Biochemist: Which surface does this antibody Fv cover on its target, a GyrI-like domain-containing protein from Actinomycetes?

The target sequence: MPGVPLAATIIHHGPMDGVLPTAHALARWVDAHGYRPVGLAREVSLDCPDDPAAWVTELQQPVVAV

The starting Fv: VH: EVQLVESGGGLVQPGGSLRLSCAASGYSISYDETHWVRQAPGKGLEWVGMINPDDGDTRFNPNFKDRFTISADTSKNTAYLQMNSLRAEDTAVYYCATKFFFFYPLLYWGQGTLVTVSS VL: DIQMTQSPSSLSASVGDRVTITCKSSQSILNPKYNSDSLAWYQQKPGKAPKLLIYWVSYLQSGVPSRFSGSGSGTDFTLTISSLQPEDFATYYCQQYYSGSYTFGQGTKVEIK

Structure prediction before any mutation:
Amino acid sequence: MPGVPLAATIIHHGPMDGVLPTAHALARWVDAHGYRPVGLAREVSLDCPDDPAAWVTELQQPVVAV
Amino acid sequence: EVQLVESGGGLVQPGGSLRLSCAASGYSISYDETHWVRQAPGKGLEWVGMINPDDGDTRFNPNFKDRFTISADTSKNTAYLQMNSLRAEDTAVYYCATKFFFFYPLLYWGQGTLVTVSS
Amino acid sequence: DIQMTQSPSSLSASVGDRVTITCKSSQSILNPKYNSDSLAWYQQKPGKAPKLLIYWVSYLQSGVPSRFSGSGSGTDFTLTISSLQPEDFATYYCQQYYSGSYTFGQGTKVEIK
């Protein structure tokens, strides 16, 4: 099973149609901390109750150190 | 350092074939799509196509109608653009580029390689 | 097959000018999962590969000066340079990246007046 040994992550709260500000914050963090993105980000549902406002999703961006 | 280096450009006669290479370093091409974009002299950017590393699926700009194919060799960390039945209008600088984050369109680009199709 | 039409094709401007470039898509480029338009802007200088400036209409790529901004919705999009600097003389391209098929506008060349 191929794996990415290192990923930067951030938690997104709420529905996915509001995810871009969260994703942008992750991209800024990656750049600011000496990493570079090297693959597609992953979205992992951590909690998905009936109300989308209560959803919790982890964004995972594979990275390499610069 | 993430880098993409194109090679294999040169002079070729109409009707000929040429294979371009996109050698990646600083990441594995199996991690993301590799795209080809060309630019004729004095003209704008034209998307050629891409390969998805997961399943090897390719997509092409319809203007190229089966004349071009894209492949990848992950053991060499290299993608390829095979161009057949070349025409004068295929004269261009060919760039490879990669899409990182599902939020970035094309973030890392190579320097380009020139293909000249001329009698 | 989504066509991207830029306007103008070229313009002449002086350092310090406000520059506005428009881009129109032939159909919606809205990504319904993110409720956001799949629109990027690139800068290209002679002899160099394009450089990503803006993604998702208005998000500024890291390292890009804040005088660059993007806006728009539906099918109409705008790149603005609030106060043109000498290093901004270049050709600018919009690009849609909706649905796996990428297309670029024809480009806008920004020249010294």

Structural biologist: It covers a helix and neighbouring loops and strands. The heavy chain (HC) lies mainly over target Pro37 to Glu43, while the light chain (LC) follows target Asp17 to Asp31 and also reaches Glu43. Numbering is sequential along each chain. All structures and binding effects here are computed, not measured, and may be mistaken.

Biochemist: What's the predicted effect of LC N35I/S62T on binding?

Structural biologist: Negative. In the parent sequence, our best so far, LC Asn35 rests against target Asp17 and LC Ser62 hydrogen-bonds to target Asp31. Branched side chains may suit these acidic neighbours poorly, but the candidate cannot be placed reliably.

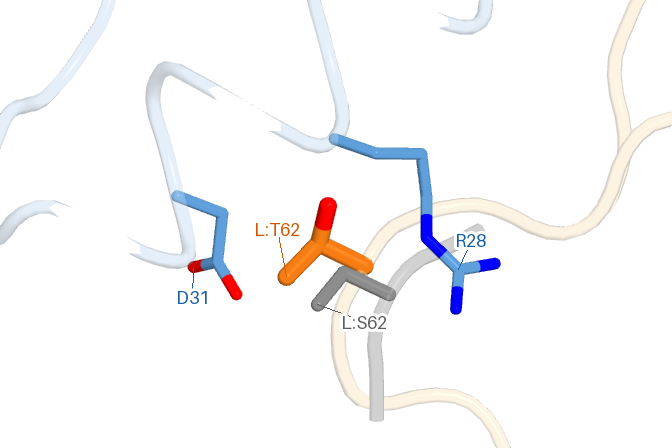
LC S62T near target Arg28 and Asp31, with the old side chain gray, the new one orange and target residues blue. Dashes in these pictures mark polar contacts in a single prediction; the text goes by what most predictions agree on, which may be fewer bonds.

Biochemist: Judge HC F102Y with LC Y59L/L60F: does predicted binding drop?

Structural biologist: Yes, it drops. HC Phe102 normally lies against target Ala41 and Glu43, and LC Tyr59 covers target Leu20 and His24, which LC Leu60 grazes. The new arrangement is too uncertain to single out a cause.

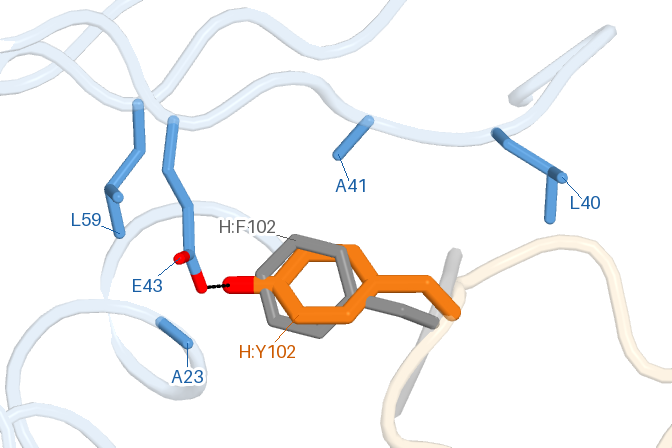
HC F102Y among target Ala23, Ala41, Glu43 and Leu59.

Biochemist: Identify the impact of LC Y55F/S62N on modelled binding strength.

Structural biologist: It decreases. Phenylalanine lacks the hydroxyl that LC Tyr55 offers target His24, and asparagine changes the reach of the group facing target Asp31. Both hydrogen bonds may matter, though no dependable pose emerges.

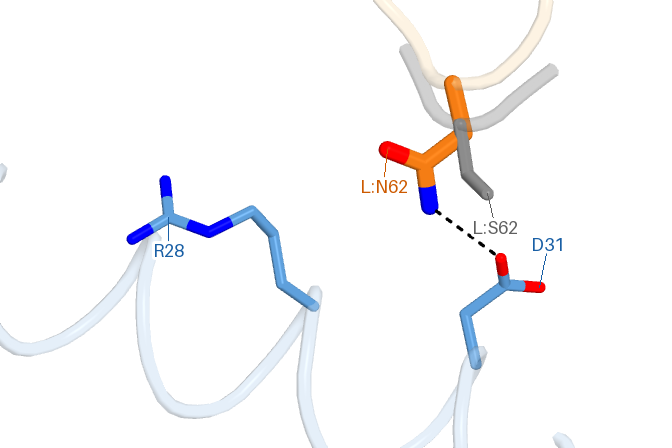
LC S62N beside target Arg28 and Asp31.

Biochemist: Is HC F102Q/Y104V a predicted downgrade from the parent sequence?

Structural biologist: No, essentially a lateral move. HC Gln102 gives up the ring's contact with target Ala41 but hydrogen-bonds to target Glu43, plausibly an even trade. HC Val104 loses only a glancing contact with target Ala27. The parent sequence stays.

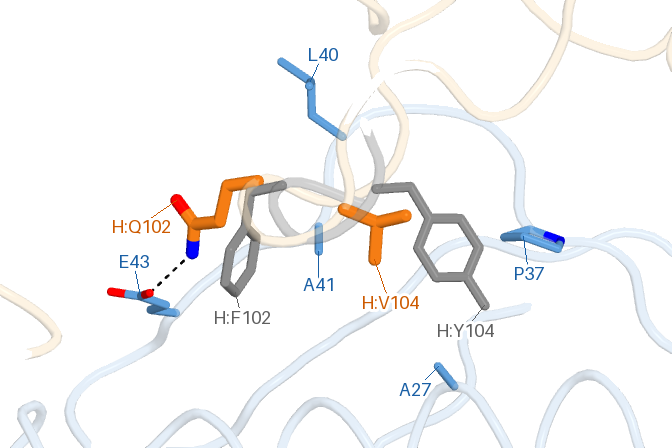
HC F102Q/Y104V with target Ala27, Ala41 and Glu43.

Biochemist: Should HC Y31D/K99I improve or worsen binding?

Structural biologist: Improve it, in the prediction. HC Tyr31 and Lys99 only skim the target. Now HC Asp31 makes a backbone-to-backbone hydrogen bond with target Leu40, and HC Ile99 packs against that leucine, a more natural partner than a charged lysine. Either could help, and both enter the parent sequence.

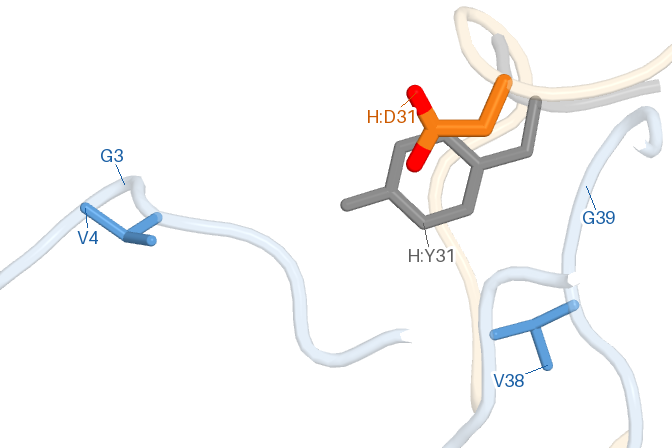
HC Y31D near target Gly3, Val38 and Gly39.

Biochemist: Does HC Y108N with LC Y59R leave expected binding better or worse?

Structural biologist: Far worse. HC Tyr108 only brushes target Arg36 and Pro37, whereas LC Tyr59 lies on target Leu20 and His24. Replacing that ring with a charge is my suspect, but there is no trustworthy pose to check.

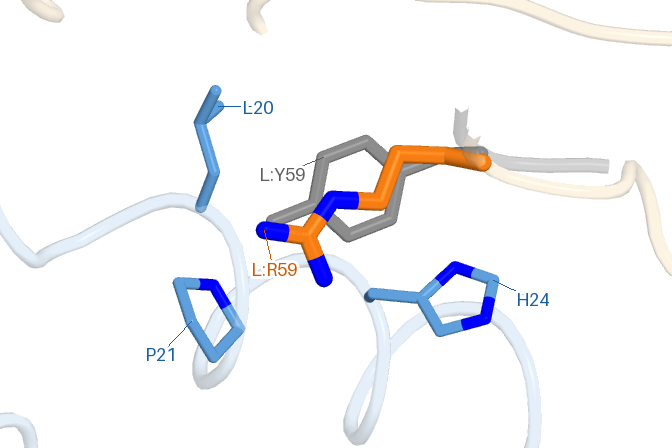
LC Y59R beside target Leu20, Pro21 and His24.

Biochemist: What's the predicted effect of HC F100E/F101Y?

Structural biologist: Negative. HC Glu100 abandons the phenylalanine's contact with target Pro37. HC Phe101 nestles among target Ala23, Leu26, Ala27, Ala41 and Gln61, but tyrosine only grazes Ala41. HC Asp32 shifts from target Gly39 to Leu40, while HC Tyr27 and Ile99 lose their packing. Added polarity probably suits this largely nonpolar patch poorly.

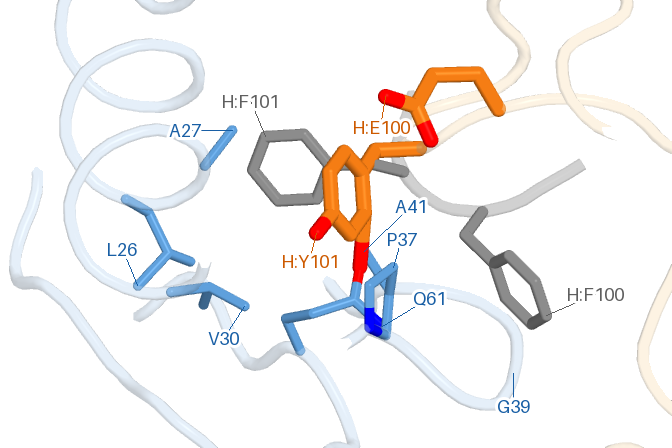
HC F100E/F101Y among target Leu26, Pro37, Ala41 and Gln61.

Biochemist: Judge LC L60F/S62W: does modelled binding drop?

Structural biologist: Yes, it drops. In the parent sequence, the LC Leu60 backbone hydrogen-bonds to target Arg28, and LC Ser62 to target Asp31. Bulky rings might crowd this polar stretch, although the candidate's placement is unresolved.

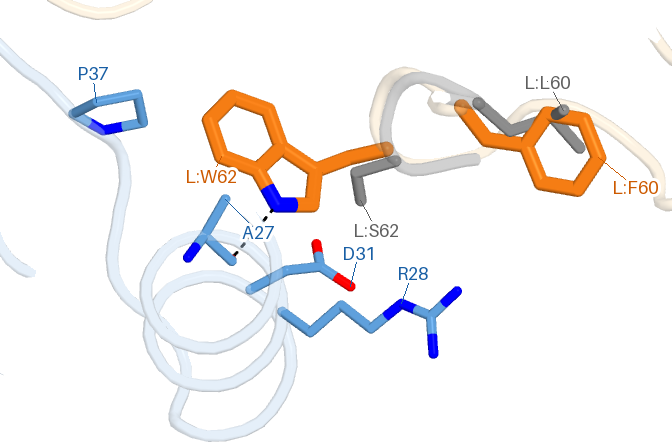
LC L60F/S62W near target Ala27, Arg28 and Asp31.

Biochemist: How does HC D32T/F101W/Y108D affect computed binding strength?

Structural biologist: It increases greatly. HC Asp108 forms a salt bridge with target Arg36, which tyrosine only brushed, and HC Val2 now packs there too. HC Thr32 meets target Leu40, where aspartate met Gly39. HC Trp101 keeps target Ala41 but sheds the phenylalanine's other packing. The charge pairing is an appealing explanation, though no edit is isolated. This becomes the parent sequence.

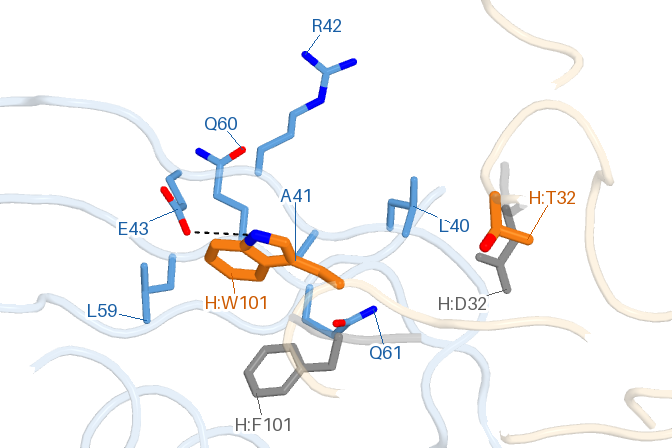
HC D32T/F101W with target Leu40, Ala41 and Gln61.

Biochemist: Would HC F100S with LC S62R be a predicted downgrade?

Structural biologist: Yes, a large one. HC Phe100 covers target Pro37 and Gly39, which serine hardly reaches. LC Arg62 replaces a hydrogen bond to target Asp31 with a salt bridge, but that apparently cannot offset losing the ring.

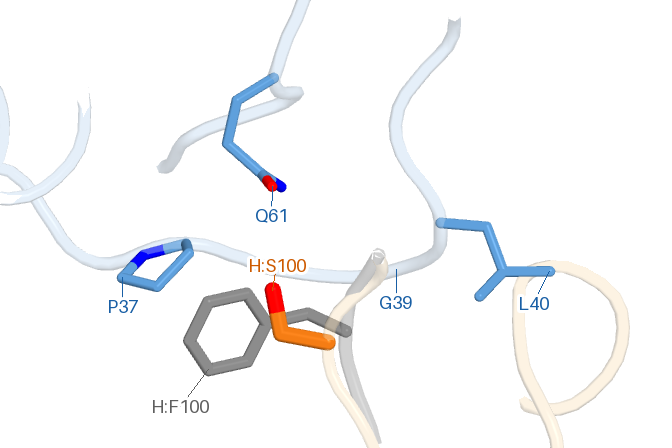
HC F100S near target Pro37, Gly39 and Gln61.

Biochemist: Is HC T32D/F102G with LC Y55H expected to improve or worsen binding?

Structural biologist: Worsen it greatly. Glycine removes the HC Phe102 ring, which now lies against target Ala23, Glu43 and Leu59. The other edits alter partners of target Leu40 and His24. Without a reliable pose, I cannot apportion the loss.

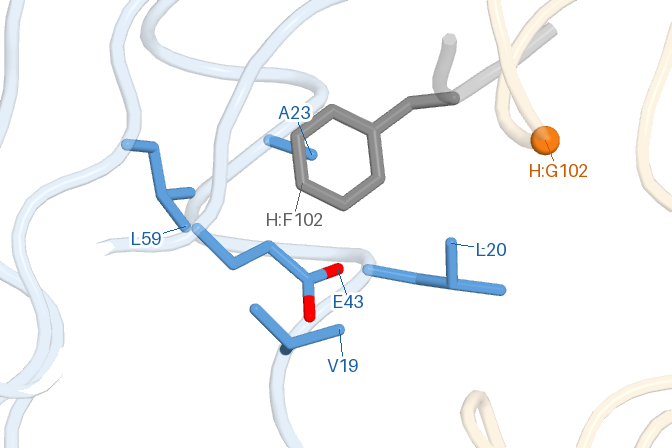
HC F102G near target Ala23, Glu43 and Leu59, with the candidate laid onto the parent sequence's pose.

Biochemist: Is predicted binding better or worse with HC G26H/I99L and LC K33R?

Structural biologist: Much worse. HC Leu99 only skims target Leu40, where isoleucine packs, so branching may matter. HC His26 grazes target Val38 much as glycine does, and LC Arg33 keeps the salt bridge to target Glu43. These modest changes don't explain so large a drop.

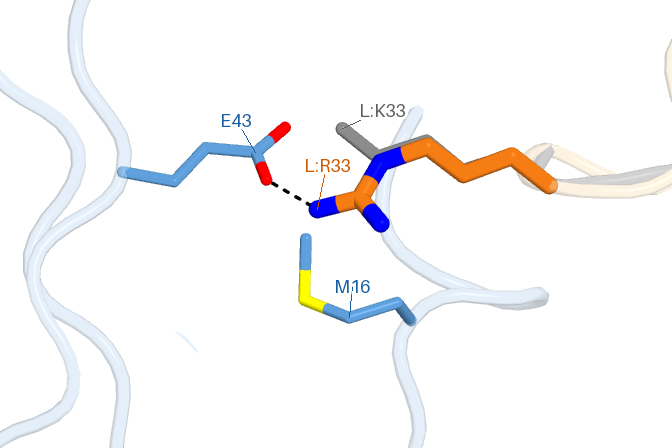
LC K33R with target Met16 and Glu43.

Biochemist: What's the modelled effect of HC T32D/W101F with LC K33G?

Structural biologist: Strongly negative. LC Gly33 cannot form lysine's salt bridge with target Glu43. HC Asp32 returns from target Leu40 to Gly39, HC Phe101 touches target Gln61 as well as Ala41, and HC Leu107 gains target Pro37. Either the lost charge pair or the reversions could be responsible.

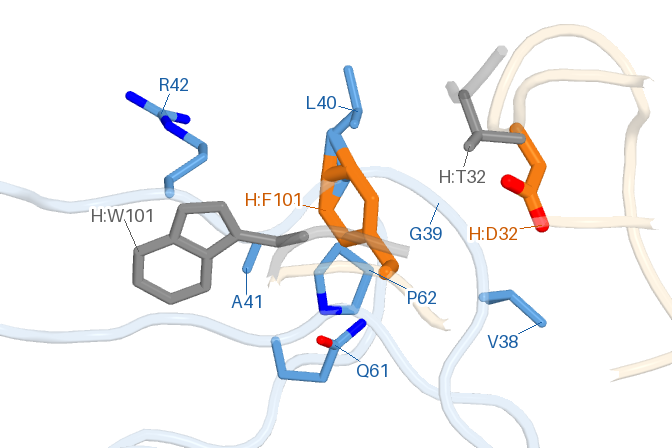
HC T32D/W101F near target Gly39, Leu40, Ala41 and Gln61.

Biochemist: Judge HC D31E with LC S36K/Y55H: does computed binding drop?

Structural biologist: Yes, it drops. HC Glu31 keeps the backbone bond to target Leu40 and adds a salt bridge to target Arg42, while LC Lys36 packs on target Leu20, which serine grazed. But the shorter LC His55 loses tyrosine's hydrogen bond to target His24, perhaps outweighing those gains.

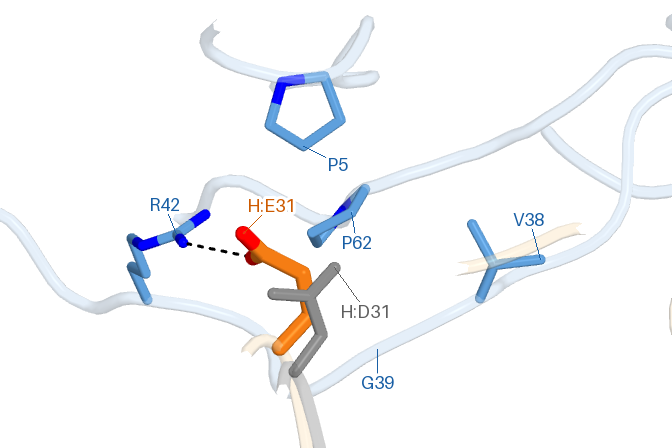
HC D31E near target Val38, Gly39 and Arg42.

Biochemist: Identify the impact of HC F102H with LC Y55V/Y59Q on expected binding strength.

Structural biologist: It decreases sharply. HC His102 sits on target Leu40, away from the phenylalanine's partners. LC Val55 cannot hydrogen-bond to target His24, and LC Gln59 keeps His24 but loses target Leu20. HC Phe100 gains a backbone bond to target Ala41, seemingly poor compensation for a loosened hold on the helix.

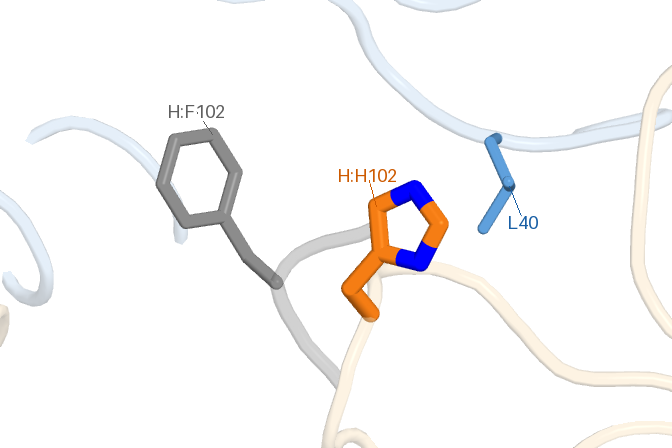
HC F102H beside target Leu40, with the old binder laid onto the new pose.

Biochemist: Should LC Y59N/L60F count as a predicted downgrade?

Structural biologist: Yes, a steep one. LC Asn59 hydrogen-bonds to target His24 but leaves target Leu20, and LC Tyr55 loses its own bond to His24. LC Phe60 drops leucine's faint contact there. The new bond looks like a swap that costs nonpolar packing.

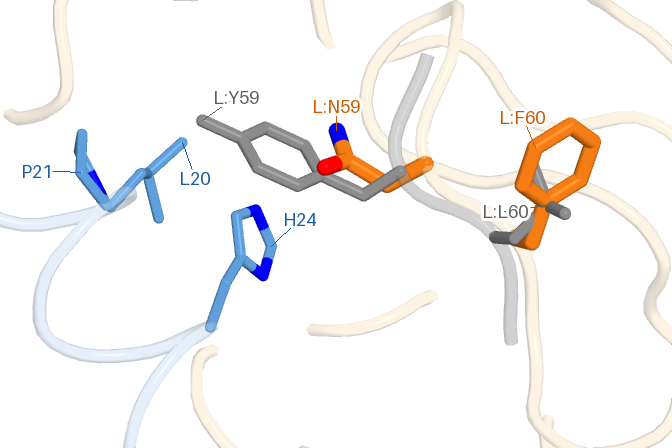
LC Y59N/L60F near target Leu20, Pro21 and His24.

Biochemist: Does HC F102I with LC Y34D/Y55F improve or worsen modelled binding?

Structural biologist: Worsens it greatly. LC Tyr34 packs on target Val19 and Leu20 and hydrogen-bonds to target Glu43. Aspartate does neither, and brings negative charge toward an acidic region. LC Phe55 loses target His24, and HC Ile102 trades target Glu43 and Leu59 for Ala41. LC Ser36 and Trp56 gain helix contacts as LC Tyr59 leaves Leu20, apparently too little in return.

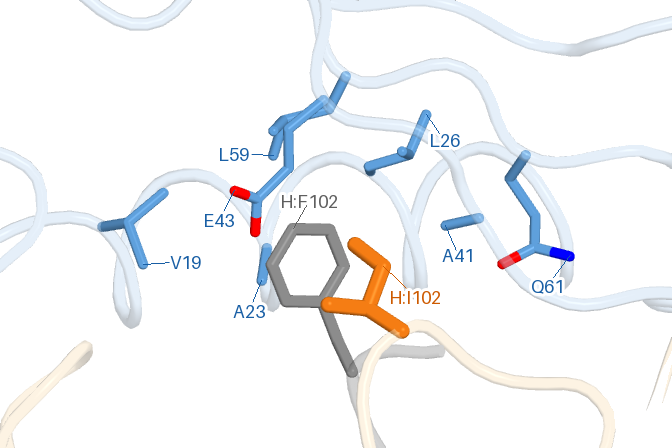
HC F102I among target Ala23, Ala41, Glu43 and Leu59.

Biochemist: Does HC G26S/T32F/L107D leave predicted binding better or worse?

Structural biologist: Far worse. HC Phe32 lies on target Val38 and Gly39 instead of Leu40. HC Ile99 also loses Leu40, while HC Phe102 moves onto it from target Ala23 and Leu59. HC Ser26 and Asp107 give up only faint contacts, so the bulky new ring may be disturbing its neighbours.

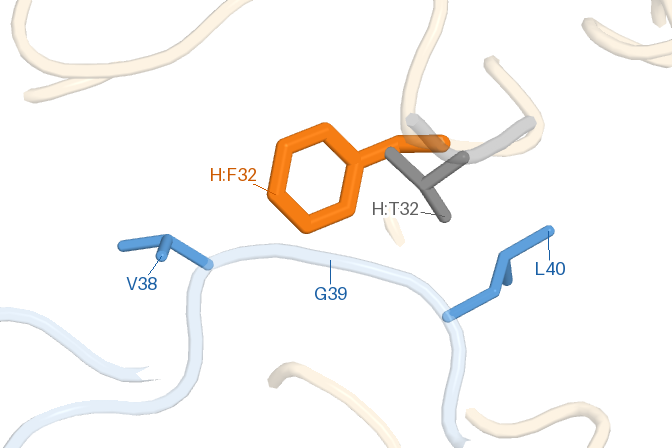
HC T32F beside target Val38, Gly39 and Leu40.

Biochemist: Which candidate comes out best overall?

Structural biologist: The one carrying HC Y31D/D32T/K99I/F101W/Y108D, with LC unchanged. It is predicted to bind far better than the start, and its modelled interface is moderately confident.

Its sequence: VH: EVQLVESGGGLVQPGGSLRLSCAASGYSISDTETHWVRQAPGKGLEWVGMINPDDGDTRFNPNFKDRFTISADTSKNTAYLQMNSLRAEDTAVYYCATIFWFFYPLLDWGQGTLVTVSS VL: DIQMTQSPSSLSASVGDRVTITCKSSQSILNPKYNSDSLAWYQQKPGKAPKLLIYWVSYLQSGVPSRFSGSGSGTDFTLTISSLQPEDFATYYCQQYYSGSYTFGQGTKVEIK

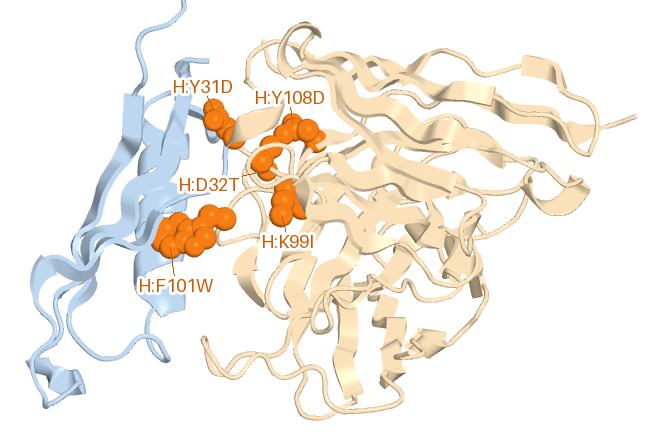
The whole final complex, target pale blue and binder pale orange, with side chains that differ from the start as orange spheres.

Biochemist: So what does this target want from a binder?

Structural biologist: The predictions favor a nonpolar centre with paired charges at its edges. Around target Leu40, they favor HC Ile99, compact HC Thr32 and a backbone bond from HC Asp31. Aromatic HC Phe100 and Trp101 cover target Pro37 and Ala41. HC Phe102 meets target Ala23, Glu43 and Leu59, though glutamine is tolerated in an earlier background. Acidic HC Asp108 pairs with target Arg36, and basic LC Lys33 with target Glu43.

Along the helix, they favor rings at LC Tyr34, Trp56 and Tyr59 over target Leu20, the hydroxyl of LC Tyr55 for target His24, and small, polar LC Ser62 for target Asp31. They disfavor replacing these tyrosines, making HC Phe100 polar, or enlarging HC Thr32 or LC Ser62, and a new salt bridge does not rescue a candidate that loses contacts elsewhere. Because every candidate combines edits, each single-position preference remains an inference.